Scientist: The target is an OmpA family protein from Alphaproteobacteria: MVNNAVNNARNCGVASVQIDGHTDTSGSATYNQGLSERRARAVRDEMVRLGVPTGSISLNAFGQTQLAVQTRDGVREPLNRRAEVRMDLR

The starting nanobody is: QVQLQESGGGLVQPGGSLRLSCAASGGTGSDLLMSWVRQAPGEGREWVSSIGSAGGPTFYADSVKGRFTIARDNVKNTLYLLMDSLKSDDTAVYYCAKLVLTEDDRFYTHWGQGTQVTVSS

Modelled complex:
């Protein structure tokens, strides 16, 4: 039974939590990549401080590449400046 | 300004049930996480449960798993905590909290005023 193999993560059959960081298009792509990483990390750190289990948390940094509201380059948009907490079910 | 108003607390017998509500209004910024946190008399705050945006992942403290259910209704902008099989150890003021991340990477947590839950025979 392959699901008994420990080569799966220690969370075999358990959903993982993903924290996605995003920016708007104001600022350089390189800067916004770093900013989105800092956002995701800060959310994780706050969840840890609250007592949320951290063993299944993964961070993703998308910079300005996945907008919630489509804008041209160079646009400040508060709705795009975000972090998202989602479940990655297995 | 985000404003949070809890309701639904009260006196209940052991084994009973309550449903807490937290109405959220106002504010801007990205809504990351909503939580229930409780504080018993003379004790520190204890995290109870959290839920991600759009009703995403739910999280529970071990002390309440299987007994409590967190949910949110983003149309009504309301957070819920369904509490079943209540025990005397669940007696506390229950606070709603909303974690917001602003565009300049500041976190702040908005807190409600709390609602008292008392479990006694």
């Amino acid at each position: 039974m392959v699901n008994n193999a420990v080569n799966n993560a220690r969370n075999c059959g358990v959903a993982s939590v993903q924290i996605d960081g995003h920016t708007d298009t104001s600022g350089s792509a390189t800067y916004n990549q770093g900013l989105s990483e800092r956002r995701a990390r800060a959310v994780r750190d706050e969840m840890v401080r609250l007592g949320v289990p951290t063993g299944s948390i993964s961070l993703n940094a998308f910079g300005q590449t996945q907008l919630a509201v489509q804008t041209r380059d160079g646009v400040r948009e508060p709705l795009n400046r975000r972090a998202e907490v989602r479940m990655d079910l297995r | 300004q985000v404003q949070l108003q809890e309701s639904g607390g009260g006196l209940v017998q052991p084994g009973g049930s309550l449903r807490l509500s937290c109405a959220a209004s106002g504010g801007t910024g990205s809504d990351l996480l909503m939580s229930w946190v409780r504080q018993a008399p003379g004790e520190g705050r204890e995290w109870v449960s959290s839920i991600g945006s759009a009703g995403g992942p739910t999280f529970y403290a071990d002390s309440v798993k299987g007994r409590f259910t967190i949910a949110r209704d983003n149309v009504k902008n309301t957070l819920y905590l369904l509490m079943d099989s209540l025990k005397s150890d669940d007696t506390a003021v229950y606070y709603c909290a909303k974690l917001v991340l602003t565009e300049d990477d500041r976190f702040y947590t908005h807190w409600g005023q709390g609602t008292q839950v008392t479990v006694s025979s």

All structures and substitution effects here come from computational prediction rather than measurement.

The first step is G52A in the binder's CDR2, where glycine makes no steady target contact. Does the binder bind better with it?

Colleague: Yes, predicted binding improves, and G52A is kept. The added methyl rests against target V85, probably filling a small hydrophobic gap.

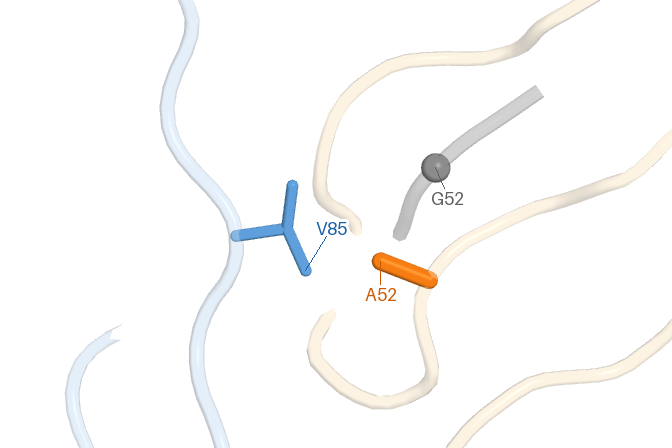
G52A beside target V85, with the old side chain gray, the new one orange and target residues blue. In every panel, a dashed line is a polar contact in that particular model; the text goes by what most predictions agree on, which may be fewer bonds.

Scientist: In CDR2, P57 touches target V85 and M87; in CDR3, F107 touches target R38, R39 and A42. What would you expect from P57Y+F107V?

Colleague: Probably stronger binding, so both carry forward. The binder shifts, placing Y57 against target R86 and M87, and V107 against helix residues A42, V43 and E46. Other contacts rearrange too. Valine may fit the helix more snugly, but neither substitution can take sole credit.

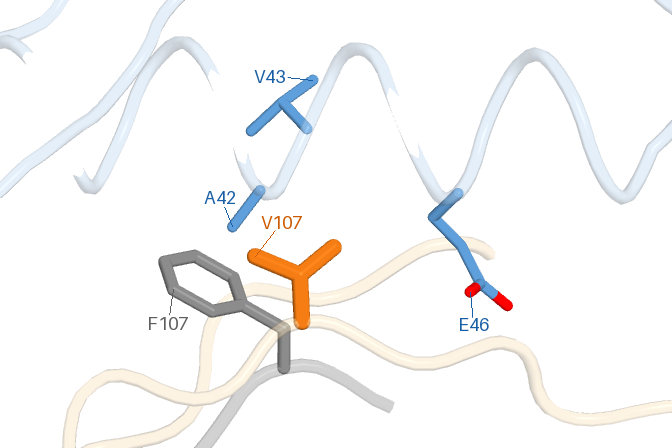
F107V near target A42, V43 and E46, with the old binder overlaid on the new pose.

Scientist: Y57 now lies against target R86 and M87. Is binding preserved, improved or reduced following Y57I?

Colleague: Reduced, in the prediction, so tyrosine stays. Isoleucine holds only M87, suggesting that it lacks the reach to cover this patch.

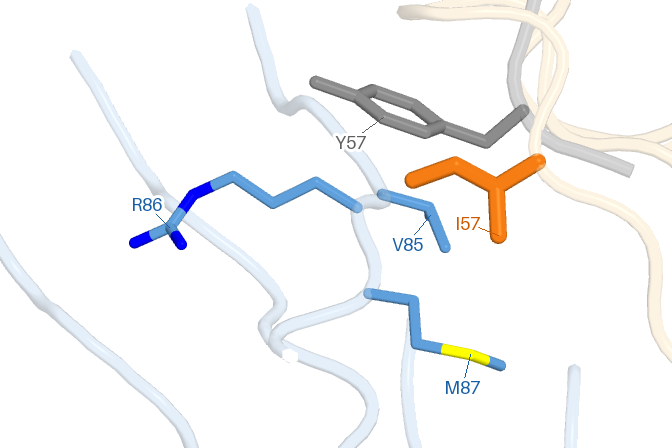
Y57I beside target V85, R86 and M87.

Scientist: A52 touches target V85, and CDR3's T109 hydrogen-bonds to target E46. Does A52L+T109V undermine the running best?

Colleague: Yes, modelled binding weakens, and both are dropped. L52 spans target V85, R86 and M87, while V109 touches E46 and L50 without the hydrogen bond. Neighboring CDR2 residues lose contacts, so crowding, the missing bond or both could be responsible.

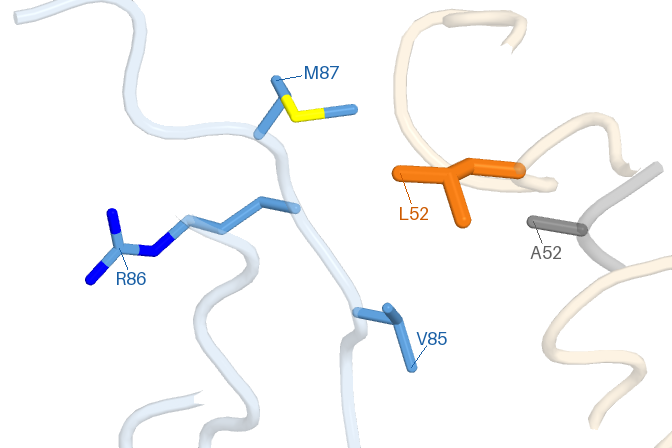
A52L beside target V85, R86 and M87.

Scientist: CDR3's L99 sits against target E46 and M47. What's the verdict on L99Y?

Colleague: Very unfavorable: predicted binding is far weaker, so leucine remains. No reliable pose emerges from which to read contacts. The larger ring may simply not fit against the helix.

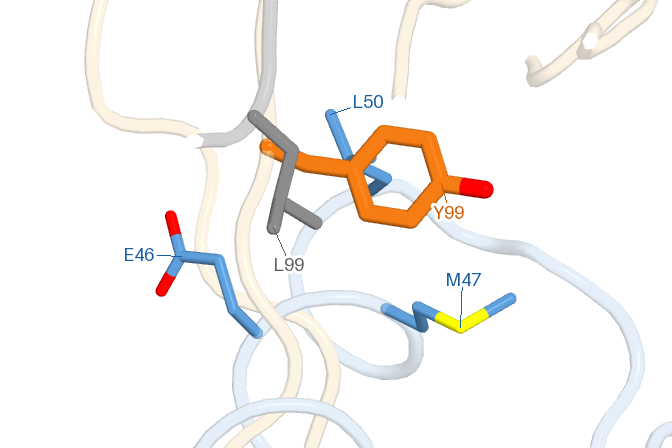
L99Y overlaid on the earlier design's pose, near target E46, M47 and L50.

Scientist: CDR2's A54 touches target E84. Does the binder bind better with A54K?

Colleague: No, the prediction is about the same, and alanine stays. Lysine forms a salt bridge with E84, but the cost of stripping water from the charges may cancel the benefit.

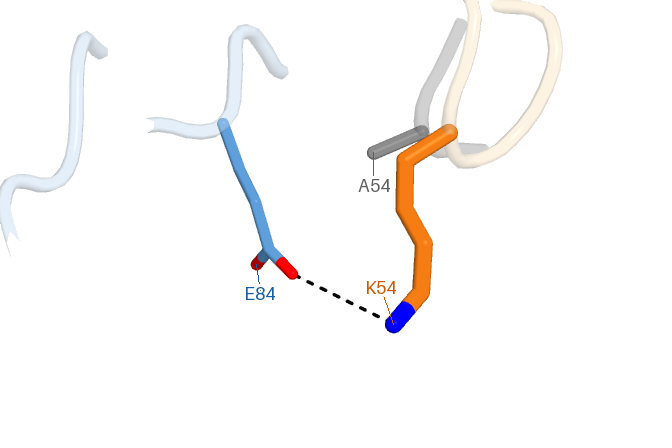
A54K beside target E84.

Scientist: Back to Y57, which contacts target R86 and M87. What would you expect from Y57E?

Colleague: Expect roughly unchanged binding, so tyrosine is retained. Glutamate keeps both contacts and hydrogen-bonds to the M87 backbone. A ring apparently isn't essential here.

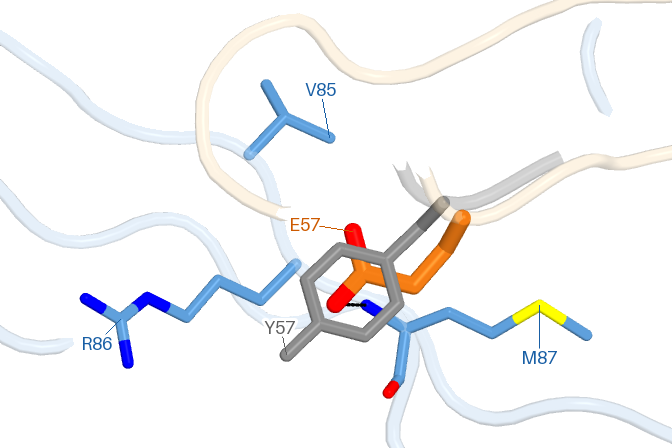
Y57E beside target V85, R86 and M87.

Scientist: CDR2's S50 has no consistent target contact, while CDR3's L101 meets target R39 and R82. Does S50Y+L101H preserve, improve or reduce binding?

Colleague: It reduces predicted binding, and neither is kept. Y50 reaches target M47 and H101 retains both arginines, but binder F59 loses target V85. Tyrosine may crowd the interface, or histidine may suit the arginines' hydrocarbon stems less well; this step can't separate them.

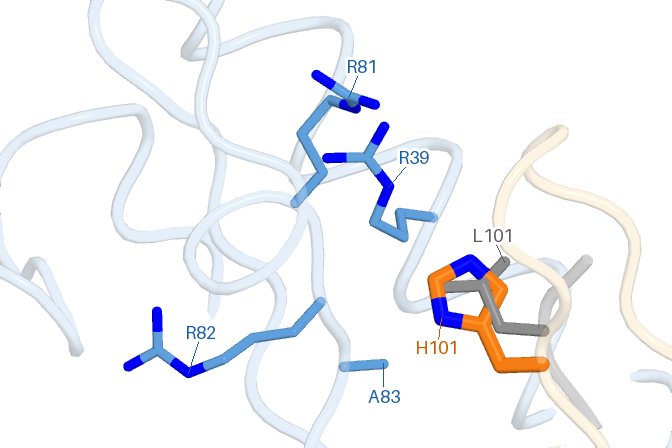
L101H among target R39, R81, R82 and A83.

Scientist: CDR1's L33 rests on target M47. Does L33I undermine what the running best does well?

Colleague: Yes, computed binding falls, so leucine stays. Isoleucine keeps M47 and adds target V85, so the contacts don't explain the loss.

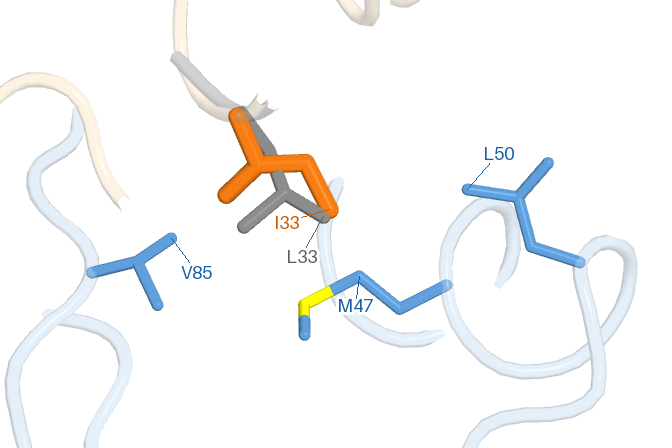
L33I near target M47, L50 and V85, with the old binder overlaid on the new pose.

Scientist: CDR2's G55 makes no lasting target contact. What's the verdict on G55D?

Colleague: Favorable: predicted binding strengthens, and G55D joins the running best. Aspartate lies against target R86 and hydrogen-bonds to the M87 backbone, plausibly anchoring the loop to that strand. Its charge may also suit R86, though no salt bridge appears. Nearby, binder Y57 trades target R86 for V17, and binder F59 trades V85 and M87 for V52.

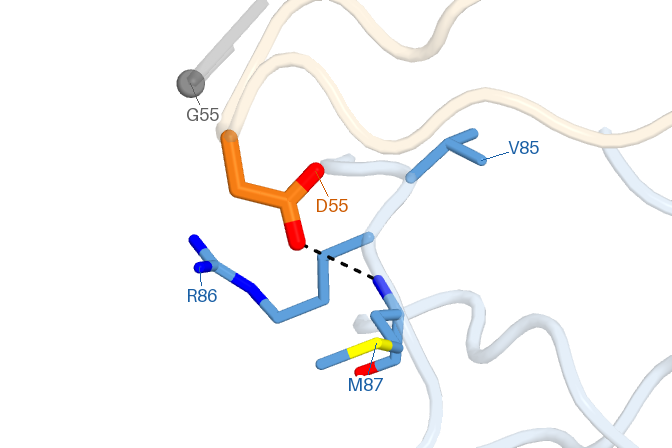
G55D beside target V85, R86 and M87.

Scientist: V107 nestles against target A42, V43 and E46. Does the binder bind better with V107Y?

Colleague: No, it is predicted to bind far worse, so valine remains. Tyrosine touches only A42, and the binder shifts. This part of the helix seems to leave little room for an aromatic ring.

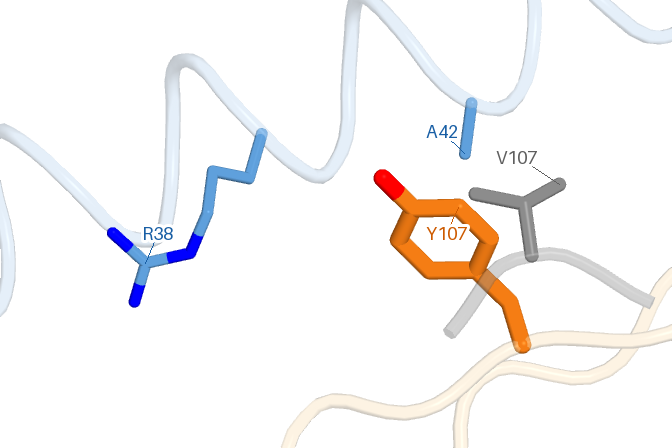
V107Y near target R38 and A42, with the old binder overlaid on the new pose.

Scientist: A54 now touches target E84 and R86. What would you expect from A54F?

Colleague: Little change in expected binding, and alanine stays. Phenylalanine meets the same two residues, suggesting there is room for a ring but little reward between charged neighbors.

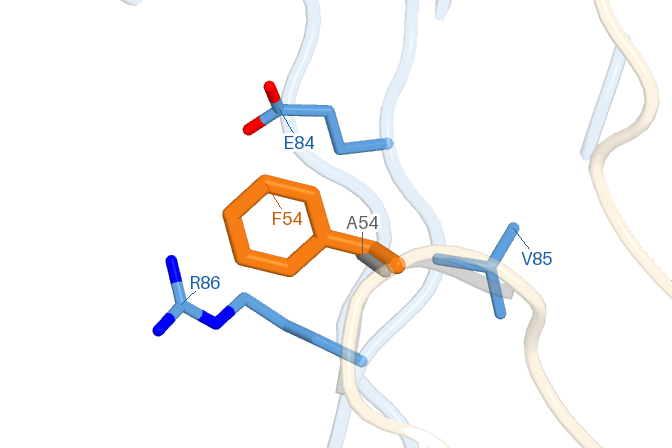
A54F beside target E84, V85 and R86.

Scientist: Y57 currently contacts target V17 and M87. Is binding preserved, improved or reduced following Y57F?

Colleague: Preserved, as modelled, leaving the running best unchanged. Phenylalanine keeps both contacts and adds target S16, so the hydroxyl looks dispensable.

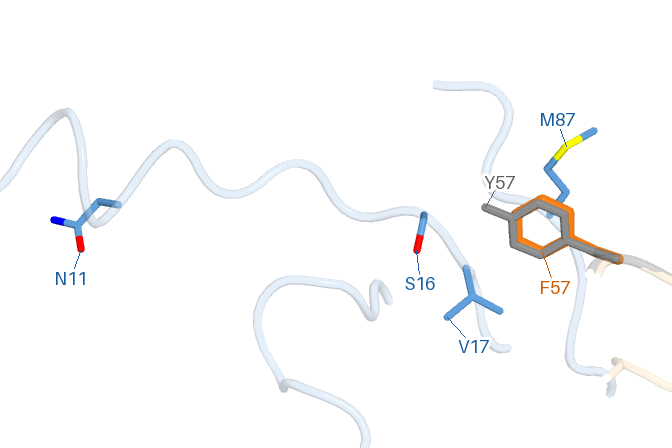
Y57F among target N11, S16, V17 and M87.

Scientist: A52 touches target V85, while D55 engages target R86 and the M87 backbone. Does A52I+D55E undermine the running best?

Colleague: Yes, predicted binding drops sharply, and both are discarded. E55 keeps aspartate's contacts and I52 spreads across target V85, R86 and M87, but binder A54 loses E84 and binder Y57 loses V17. As with A52L, bulk may displace the loop, although neither step isolates position 52.

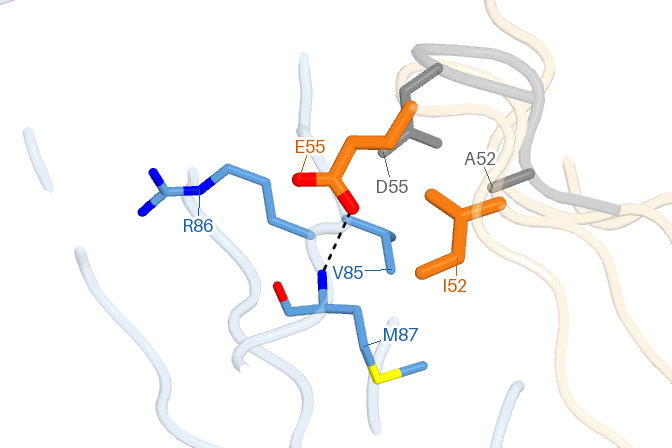
A52I+D55E beside target V85, R86 and M87.

Scientist: Y57 lies against target V17 and M87, and T109 touches and hydrogen-bonds to target E46. What's the verdict on Y57N+T109V?

Colleague: Unfavorable: computed binding weakens, so neither carries forward. N57 holds only target M87, and V109 exchanges E46 for L50. Either the shorter reach or the lost hydroxyl could account for it.

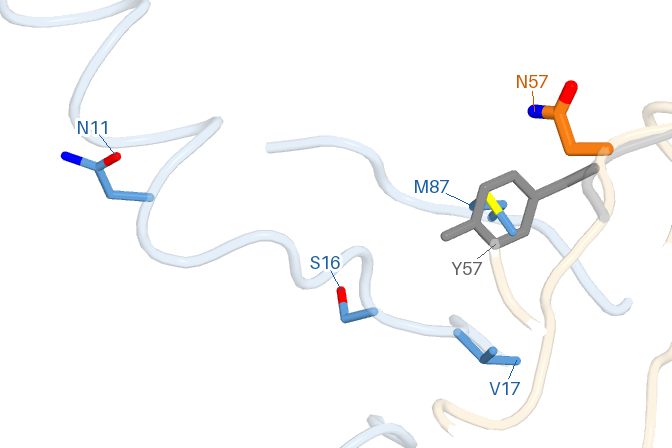
Y57N among target N11, S16, V17 and M87.

Scientist: With A54 still against target E84 and R86, does the binder bind better with A54R?

Colleague: No, worse by prediction, so alanine stays. Arginine forms a salt bridge with E84 but brings its positive charge close to target R86. That repulsion, not seen with lysine in the earlier design, may outweigh the attraction.

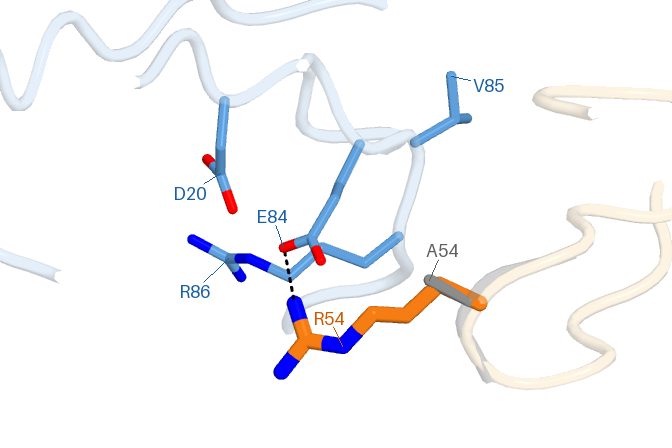
A54R among target D20, E84, V85 and R86.

Scientist: Which design ranks highest overall?

Colleague: The one carrying G52A+G55D+P57Y+F107V. It is predicted to bind far better than the start, with a confidently modelled interface: QVQLQESGGGLVQPGGSLRLSCAASGGTGSDLLMSWVRQAPGEGREWVSSIASADGYTFYADSVKGRFTIARDNVKNTLYLLMDSLKSDDTAVYYCAKLVLTEDDRVYTHWGQGTQVTVSS

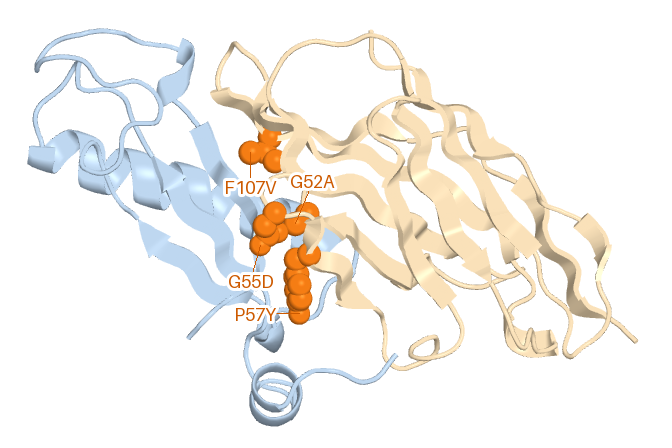
The final complex, with the target pale blue, the binder pale orange and side chains that differ from the start as orange spheres.

Scientist: What does this target want from a binder?

Colleague: Along the target's E84 to M87 strand, the predictions favor a closely fitted CDR2: alanine at 52, a backbone-bonding aspartate at 55, and a side chain at 57 that reaches both M87 and a neighbor, as tyrosine, phenylalanine and glutamate do. Alanine suffices at 54.

Against the target helix, they favor leucines at binder positions 33 and 99, compact valine at 107 and, on evidence from paired substitutions only, leucine at 101 and hydrogen-bonding threonine at 109. Binder D105 also forms a salt bridge with target R39, and binder W47 and F59 cover the loop around target V52, though those three are never varied.

They disfavor tyrosine at 99 or 107, isoleucine at 33 or 57, arginine at 54 and probably bulk at 52. An extra contact or salt bridge alone is no assurance of better predicted binding.